# Tuning a minibinder against a type III effector

The target was a type III effector, or possibly one domain of it. Its binding site combined helices, strands and loops in a hydrophobic patch with polar edges.

Target sequence: MGLTQEEYLEELRSGARMRFEDLIELIDDDYDYTPASFTNGETENSVDENQGSAKLFCFAAIHQLTQLETLHCFGQYYQDVLSSPKSDSHANIRNFMTYGWEGLKFDSPVLSRK

Starting 69-residue minibinder: MQTAEELLAEVERKLREYKKNKDDSGIDNVLFQANFKFYKIFSKSGLSAEEAEKKIQEAWAELKKVLDQ

Predicted structure:
Amino acid sequence: MGLTQEEYLEELRSGARMRFEDLIELIDDDYDYTPASFTNGETENSVDENQGSAKLFCFAAIHQLTQLETLHCFGQYYQDVLSSPKSDSHANIRNFMTYGWEGLKFDSPVLSRK
Amino acid sequence: MQTAEELLAEVERKLREYKKNKDDSGIDNVLFQANFKFYKIFSKSGLSAEEAEKKIQEAWAELKKVLDQ
Repeated sequence: MGLTQEEYLEELRSGARMRFEDLIELIDDDYDYTPASFTNGETENSVDENQGSAKLFCFAAIHQLTQLETLHCFGQYYQDVLSSPKSDSHANIRNFMTYGWEGLKFDSPVLSRK
Repeated sequence: MQTAEELLAEVERKLREYKKNKDDSGIDNVLFQANFKFYKIFSKSGLSAEEAEKKIQEAWAELKKVLDQ
């Protein structure tokens, strides 16, 4: 059972632990997504790379989530990053932690409501 | 060149127009673009990251009032 957009945001803002896949399912249910290249801090992502992160960042921008709220949207993968500060895994999460919204740029159109 | 106050007024005007027309995709696109524009303006302002985030959250609060009208 998928959450509605409003239910997801309410849980997120209450401080609940979120799961990445729950957000992606919500996005895929409610939005058409056109793959987009994007810059995130020091990383460049083509239309074939990290498109789950692209969906998440676009959703977060539409709903004006803070940097911290957006990191929580990564769910268990954000927790992995926190537990492994010396690792280079999950580059998009680590770059967003460091550079925030200022370091993020999309090259083409994003989510569109069905 | 555009100030944060000028951008906020522009975004509020567009949101009111799209809401009146029931154009949800227009609302989403304006909010998406506004997110990046506000962060770009405040990154050039000389404010600390914490101060910039506070100003941005104040702008979001104003936009939410428009959406809730």

Nothing was measured at the bench, so all structures and binding outcomes here are computed predictions. Each design was made from the current lead and compared with it.

## 1. N35→D

N35, on binder helix 2, rested against target A61. When N35→D was modeled, the complex was strongly destabilized. No reliable pose emerged, but a negative charge beside a nonpolar patch was plausibly costly to bury.

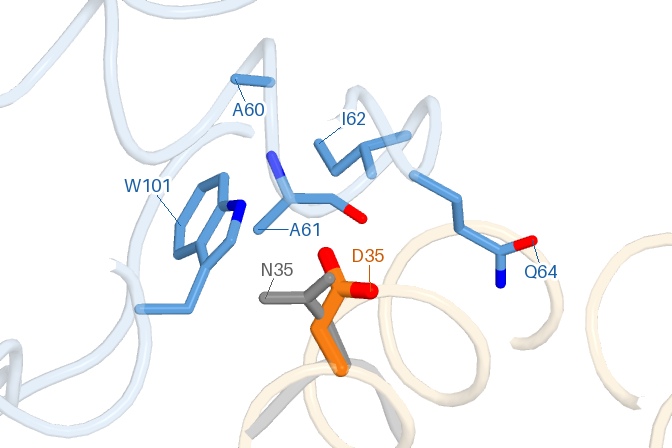
N35→D overlaid on the earlier pose, with the old side chain gray, the new one orange, and target A60, A61, I62, Q64 and W101 blue. Throughout, dashed lines are the polar contacts of just the one model drawn; the discussion ignores those that don't recur across predictions.

## 2. D24→Y + F32→L

On binder helix 2, D24 formed a salt bridge with target R113, while F32 contacted target C58, A61, I62, F106 and V110. Set against the current lead, this variant was a much weaker predicted binder. Y24 found no steady partner, and L32 kept only target C58 and I62. Either the lost bridge or the reduced packing could have been responsible.

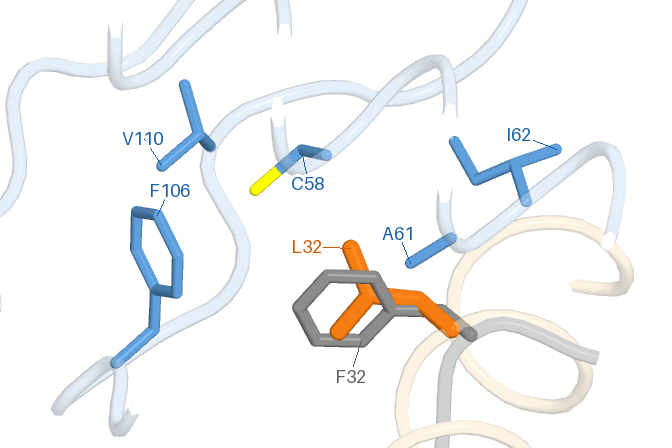
F32→L with target C58, A61, I62, F106 and V110.

## 3. F36→M + Q57→Y

Binder F36, on helix 2, sat against target A61, W101, L104 and F106, while Q57, on helix 3, grazed target T66. With both edits, the binder was predicted to hold the target far less firmly. Its placement was uncertain. Flexible methionine may have been a poor substitute for a flat ring, though neither edit was isolated.

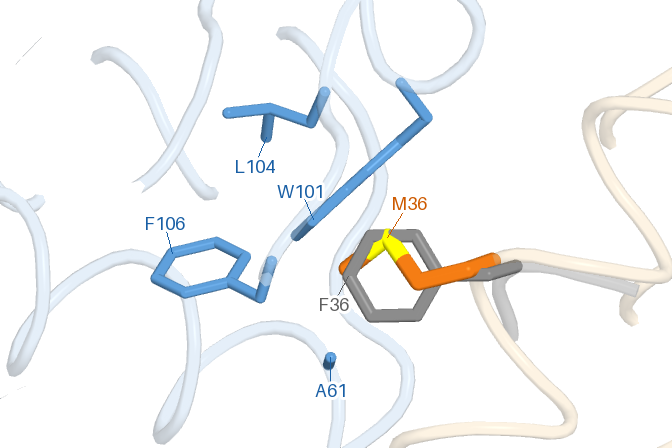
F36→M with target A61, W101, L104 and F106.

## 4. L31→V + F32→Y

Binder L31 leaned on target I62, beside F32 in the hydrophobic patch. The way I read the prediction, this pair was a major loss for binding. There was no trustworthy pose to inspect. Valine is shorter and less suited to helices, and tyrosine adds a hydroxyl that is costly to bury, so either might have hurt.

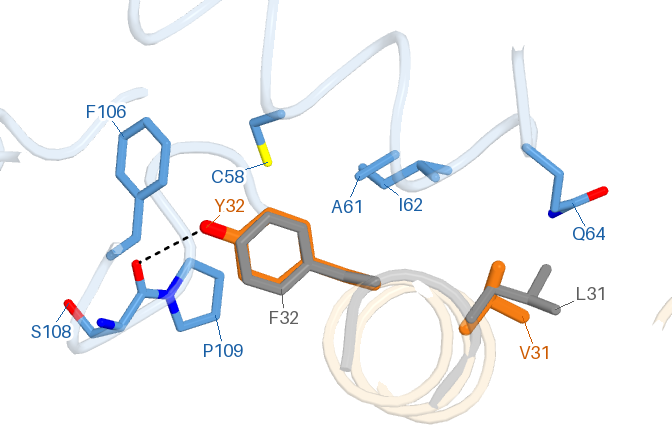
L31→V + F32→Y with target residues including C58, A61, I62, Q64 and F106.

## 5. L63→Q

L63, on binder helix 3, only brushed target Q64. Modeling L63→Q left the complex much less stable. Q63 hydrogen-bonded to target Q64, while binder F32 lost target I62. Perhaps leucine had supported the binder's own helix packing, since these contacts hardly explained so large a drop.

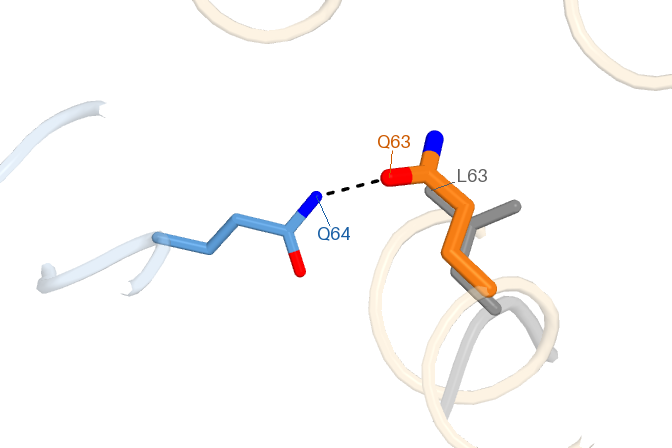
L63→Q beside target Q64.

## 6. L31→F

Binder L31 had a single target partner, I62. The L31→F variant was a far stronger predicted binder and became the current lead.

F31 reached both I62 and Q64 on the target. Binder helix 3 also gained hydrogen bonds, from E53 to the target Q67 backbone, Q57 to the target Q64 backbone, and K64 to target Q64, although binder F32 lost target I62. The larger ring probably filled space and helped settle helix 3 against the site.

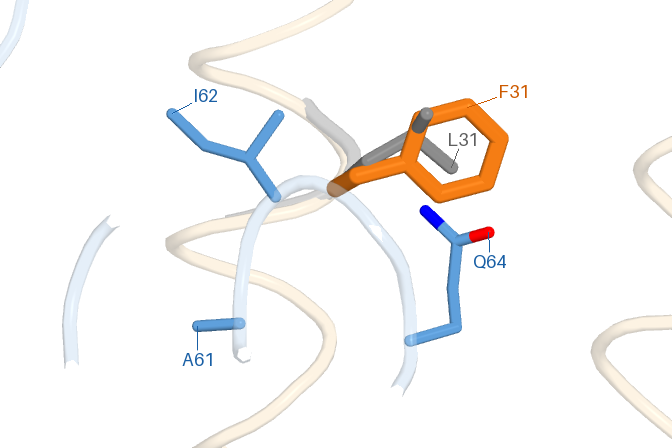
L31→F with target A61, I62 and Q64.

## 7. N35→H + E53→D

Binder N35 touched target A61, while E53 lay against target T66 and bonded to the target Q67 backbone. With these edits, the modeled binder held on about as firmly, so neither was kept. H35 added target Q64 and W101, and D53 retained glutamate's contacts. The edits may have been individually neutral or may have canceled out.

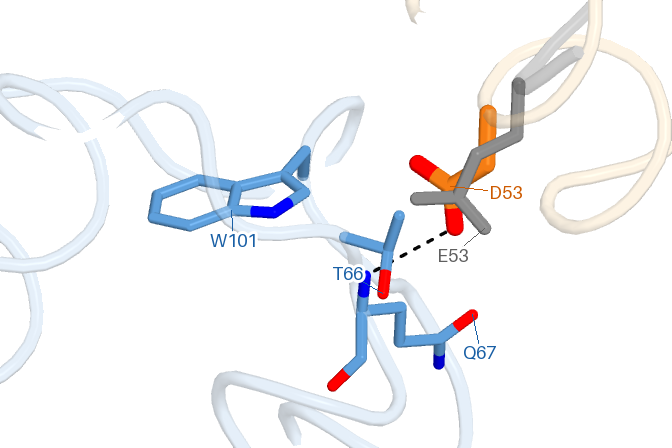
E53→D with target T66, Q67 and W101.

## 8. W60→R

W60, on binder helix 3, lay against target Q64. As I saw it, W60→R was a large predicted loss. R60 bonded to the backbone of target Q64 and L65, but binder E53 and Q57 lost their backbone hydrogen bonds, and Q57 left target T66. The rigid indole may have positioned helix 3 in a way flexible arginine could not.

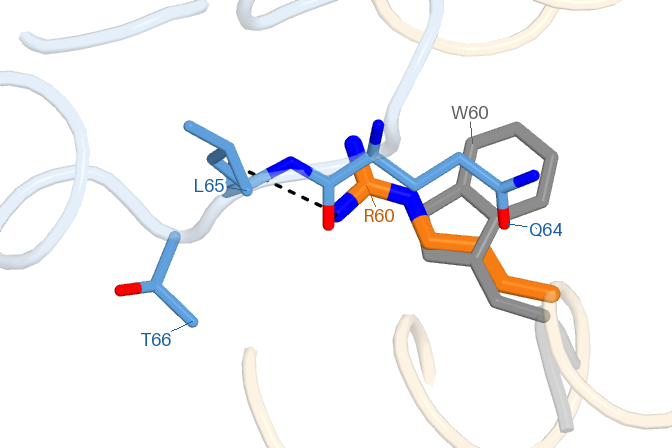
W60→R with target Q64, L65 and T66.

## 9. F32→W + W60→R

In the current lead, F32 contacted target C58, A61, F106 and P109, and W60 covered target Q64. When this pair was modeled, the complex was severely destabilized. No dependable pose resulted. W60→R had been damaging alone, so this said little about F32→W.

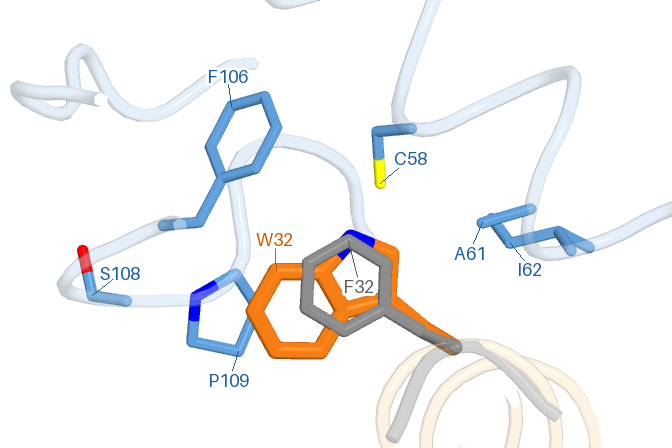
F32→W with target C58, A61, I62, F106, S108 and P109.

## 10. Q33→Y + N35→H

On binder helix 2, Q33 skimmed target P109 and N35 touched target A61. This variant was a stronger predicted binder than the current lead and replaced it, carrying L31→F along.

Y33 packed against target P109, and H35 spanned target A61, Q64 and W101. Aromatic rings often sit well against proline and tryptophan, which may have outweighed losing binder S25's hydrogen bond to the target R113 backbone. Neither edit could be credited alone.

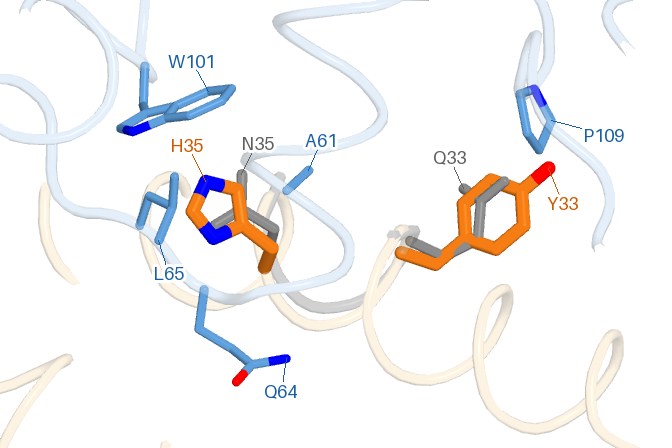
Q33→Y + N35→H with target A61, Q64, L65, W101 and P109.

## 11. E53→D

Binder E53 still contacted target T66 and the target Q67 backbone. With E53→D, the binder was expected to hold the target less firmly. D53 kept both interactions, so the contacts did not explain the decline. A similar cost might have masked a benefit from H35 in design 7.

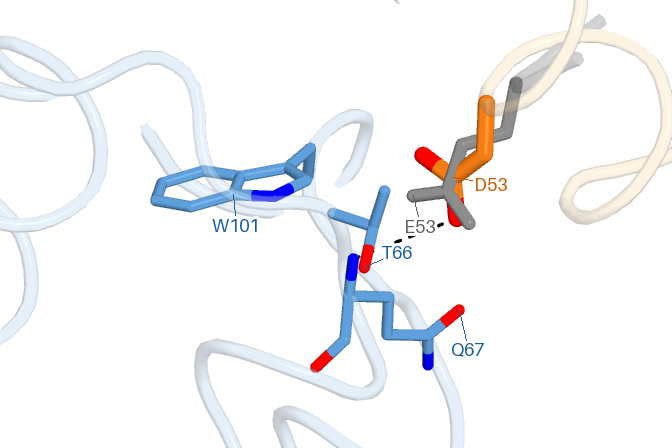
E53→D beside target T66, Q67 and W101.

## 12. W60→R + L63→K

Binder W60 rested on target Q64, while L63 had no lasting target contact. By my reading, the pair was a heavy loss for computed binding.

R60 formed a salt bridge with target E69 but approached the like-charged target R13, and K63 bonded to the target I62 backbone. As in design 8, binder E53 and Q57 lost their backbone hydrogen bonds, suggesting that helix 3 had shifted.

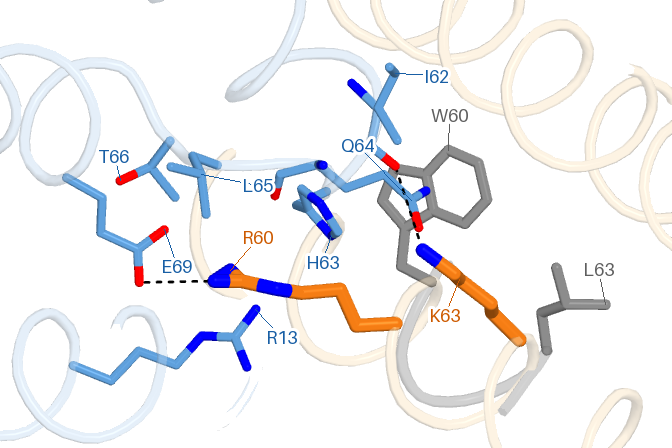
W60→R + L63→K with target residues including R13, I62, Q64 and E69.

## 13. F32→W + Y39→R

Binder F32 now contacted target C58, A61, I62, F106 and P109, while Y39, further along helix 2, met target W101. Modeling both edits sharply destabilized the complex. The new residues kept those partners, and W32 added target S108. However, binder Y33 lost target P109, and binder E53 and Q57 lost their backbone bonds. Extra bulk, the new charge or both may have disturbed the fit.

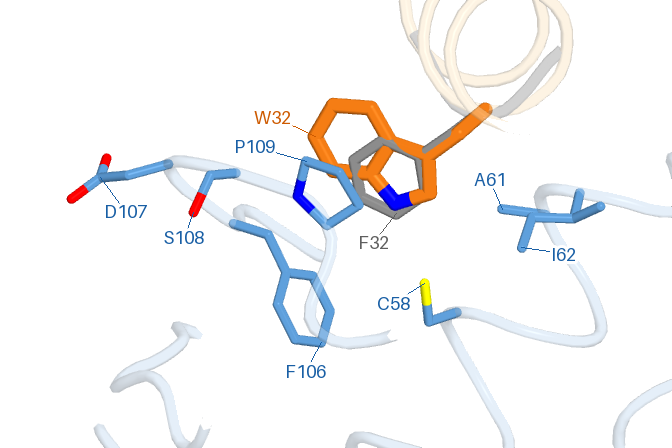
F32→W with target residues including C58, I62, F106, S108 and P109.

## 14. A59→V

A59, on binder helix 3, made no consistent target contact. Compared with the current lead, the A59→V variant was a weaker predicted binder. V59 also stayed off the target, yet binder E53 and Q57 lost their backbone bonds. The branched side chain may have nudged the helix out of position.

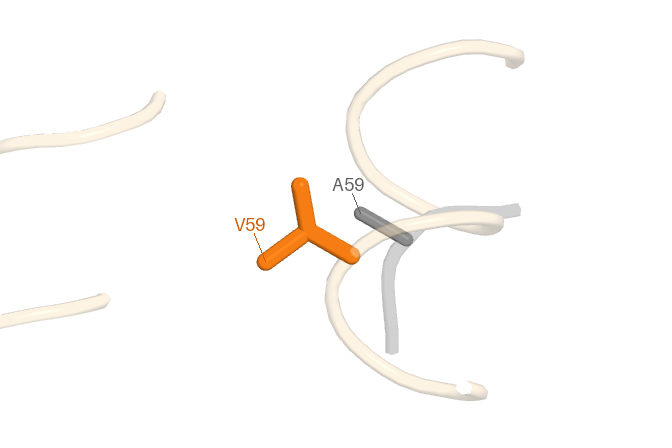
A59→V, with no target residue near enough to draw.

## 15. F32→W

Binder F32 nestled among target C58, A61, I62, F106 and P109. With F32→W alone, the modeled binder held the target less firmly. W32 gained target S108 but lost target A61, and binder K64 approached the like-charged target R13. Tryptophan was probably too bulky for a comfortable fit.

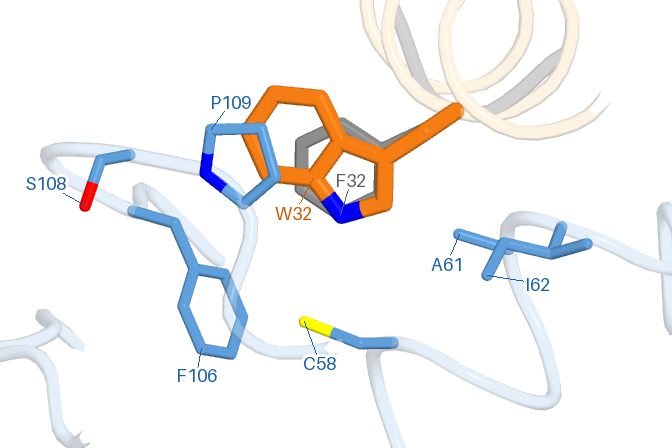
F32→W among target C58, A61, I62, F106, S108 and P109.

## 16. Y18→L + F32→W

Y18, on binder helix 1, had no steady target partner, while F32 occupied the hydrophobic patch. I read this pair as a predicted loss for binding. L18 stayed off the target, and W32 kept phenylalanine's partners while adding target S108. Binder Y33, E53 and Q57 lost the same contacts as in design 13. That again suggested crowding by tryptophan, though Y18→L was never modeled alone.

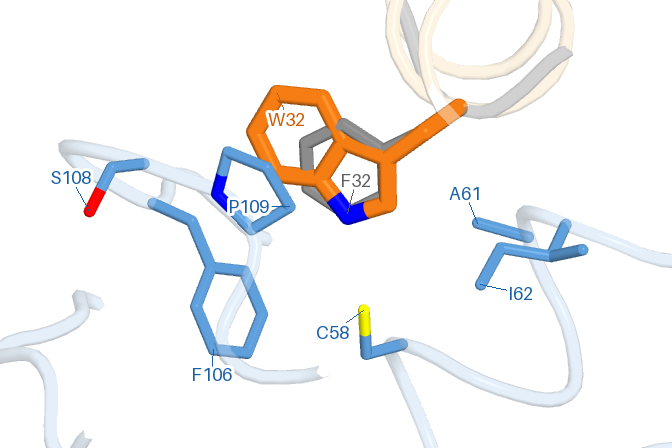
F32→W beside target C58, A61, I62, F106, S108 and P109.

## The best design and what it suggested

Design 10 finished best, carrying L31→F + Q33→Y + N35→H. It had a confidently modeled interface and was predicted to bind far better than the start.

Final sequence: MQTAEELLAEVERKLREYKKNKDDSGIDNVFFYAHFKFYKIFSKSGLSAEEAEKKIQEAWAELKKVLDQ

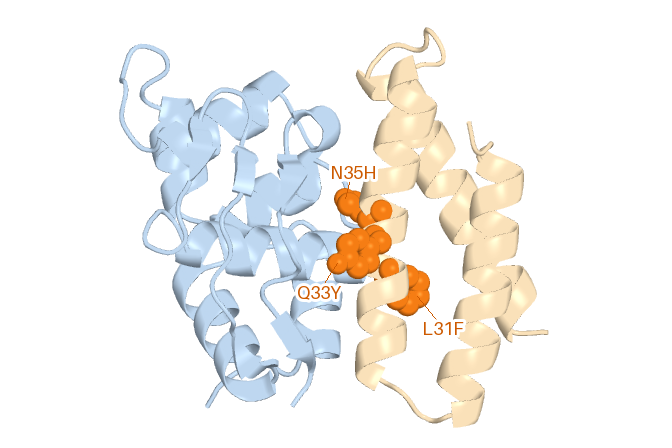
The final complex, with the target pale blue, the binder pale orange, and the side chains from L31→F + Q33→Y + N35→H as orange spheres.

The predictions favored an aromatic face on binder helix 2. Phenylalanine at 31, over target I62 and Q64, was the clearest single gain. Position 32 also preferred phenylalanine, as every design with leucine, tyrosine or tryptophan there fared worse, though only tryptophan was tried alone. Y33 on target P109 and H35 beside target W101 helped as a pair, and binder F36 and Y39 completed the packing around that tryptophan.

At the edges, the favored design kept polar links from binder D28 to target R113 and from binder S43 to target E102. On helix 3, it kept W60 against target Q64, with the long polar side chains of E53 and Q57 at the positions bonding to the target backbone.

The predictions argued against aspartate at binder positions 35 and 53, valine at 59, arginine at 60 and glutamine at 63. Extra hydrogen bonds or salt bridges did not rescue designs that gave up hydrophobic side chains on helix 3.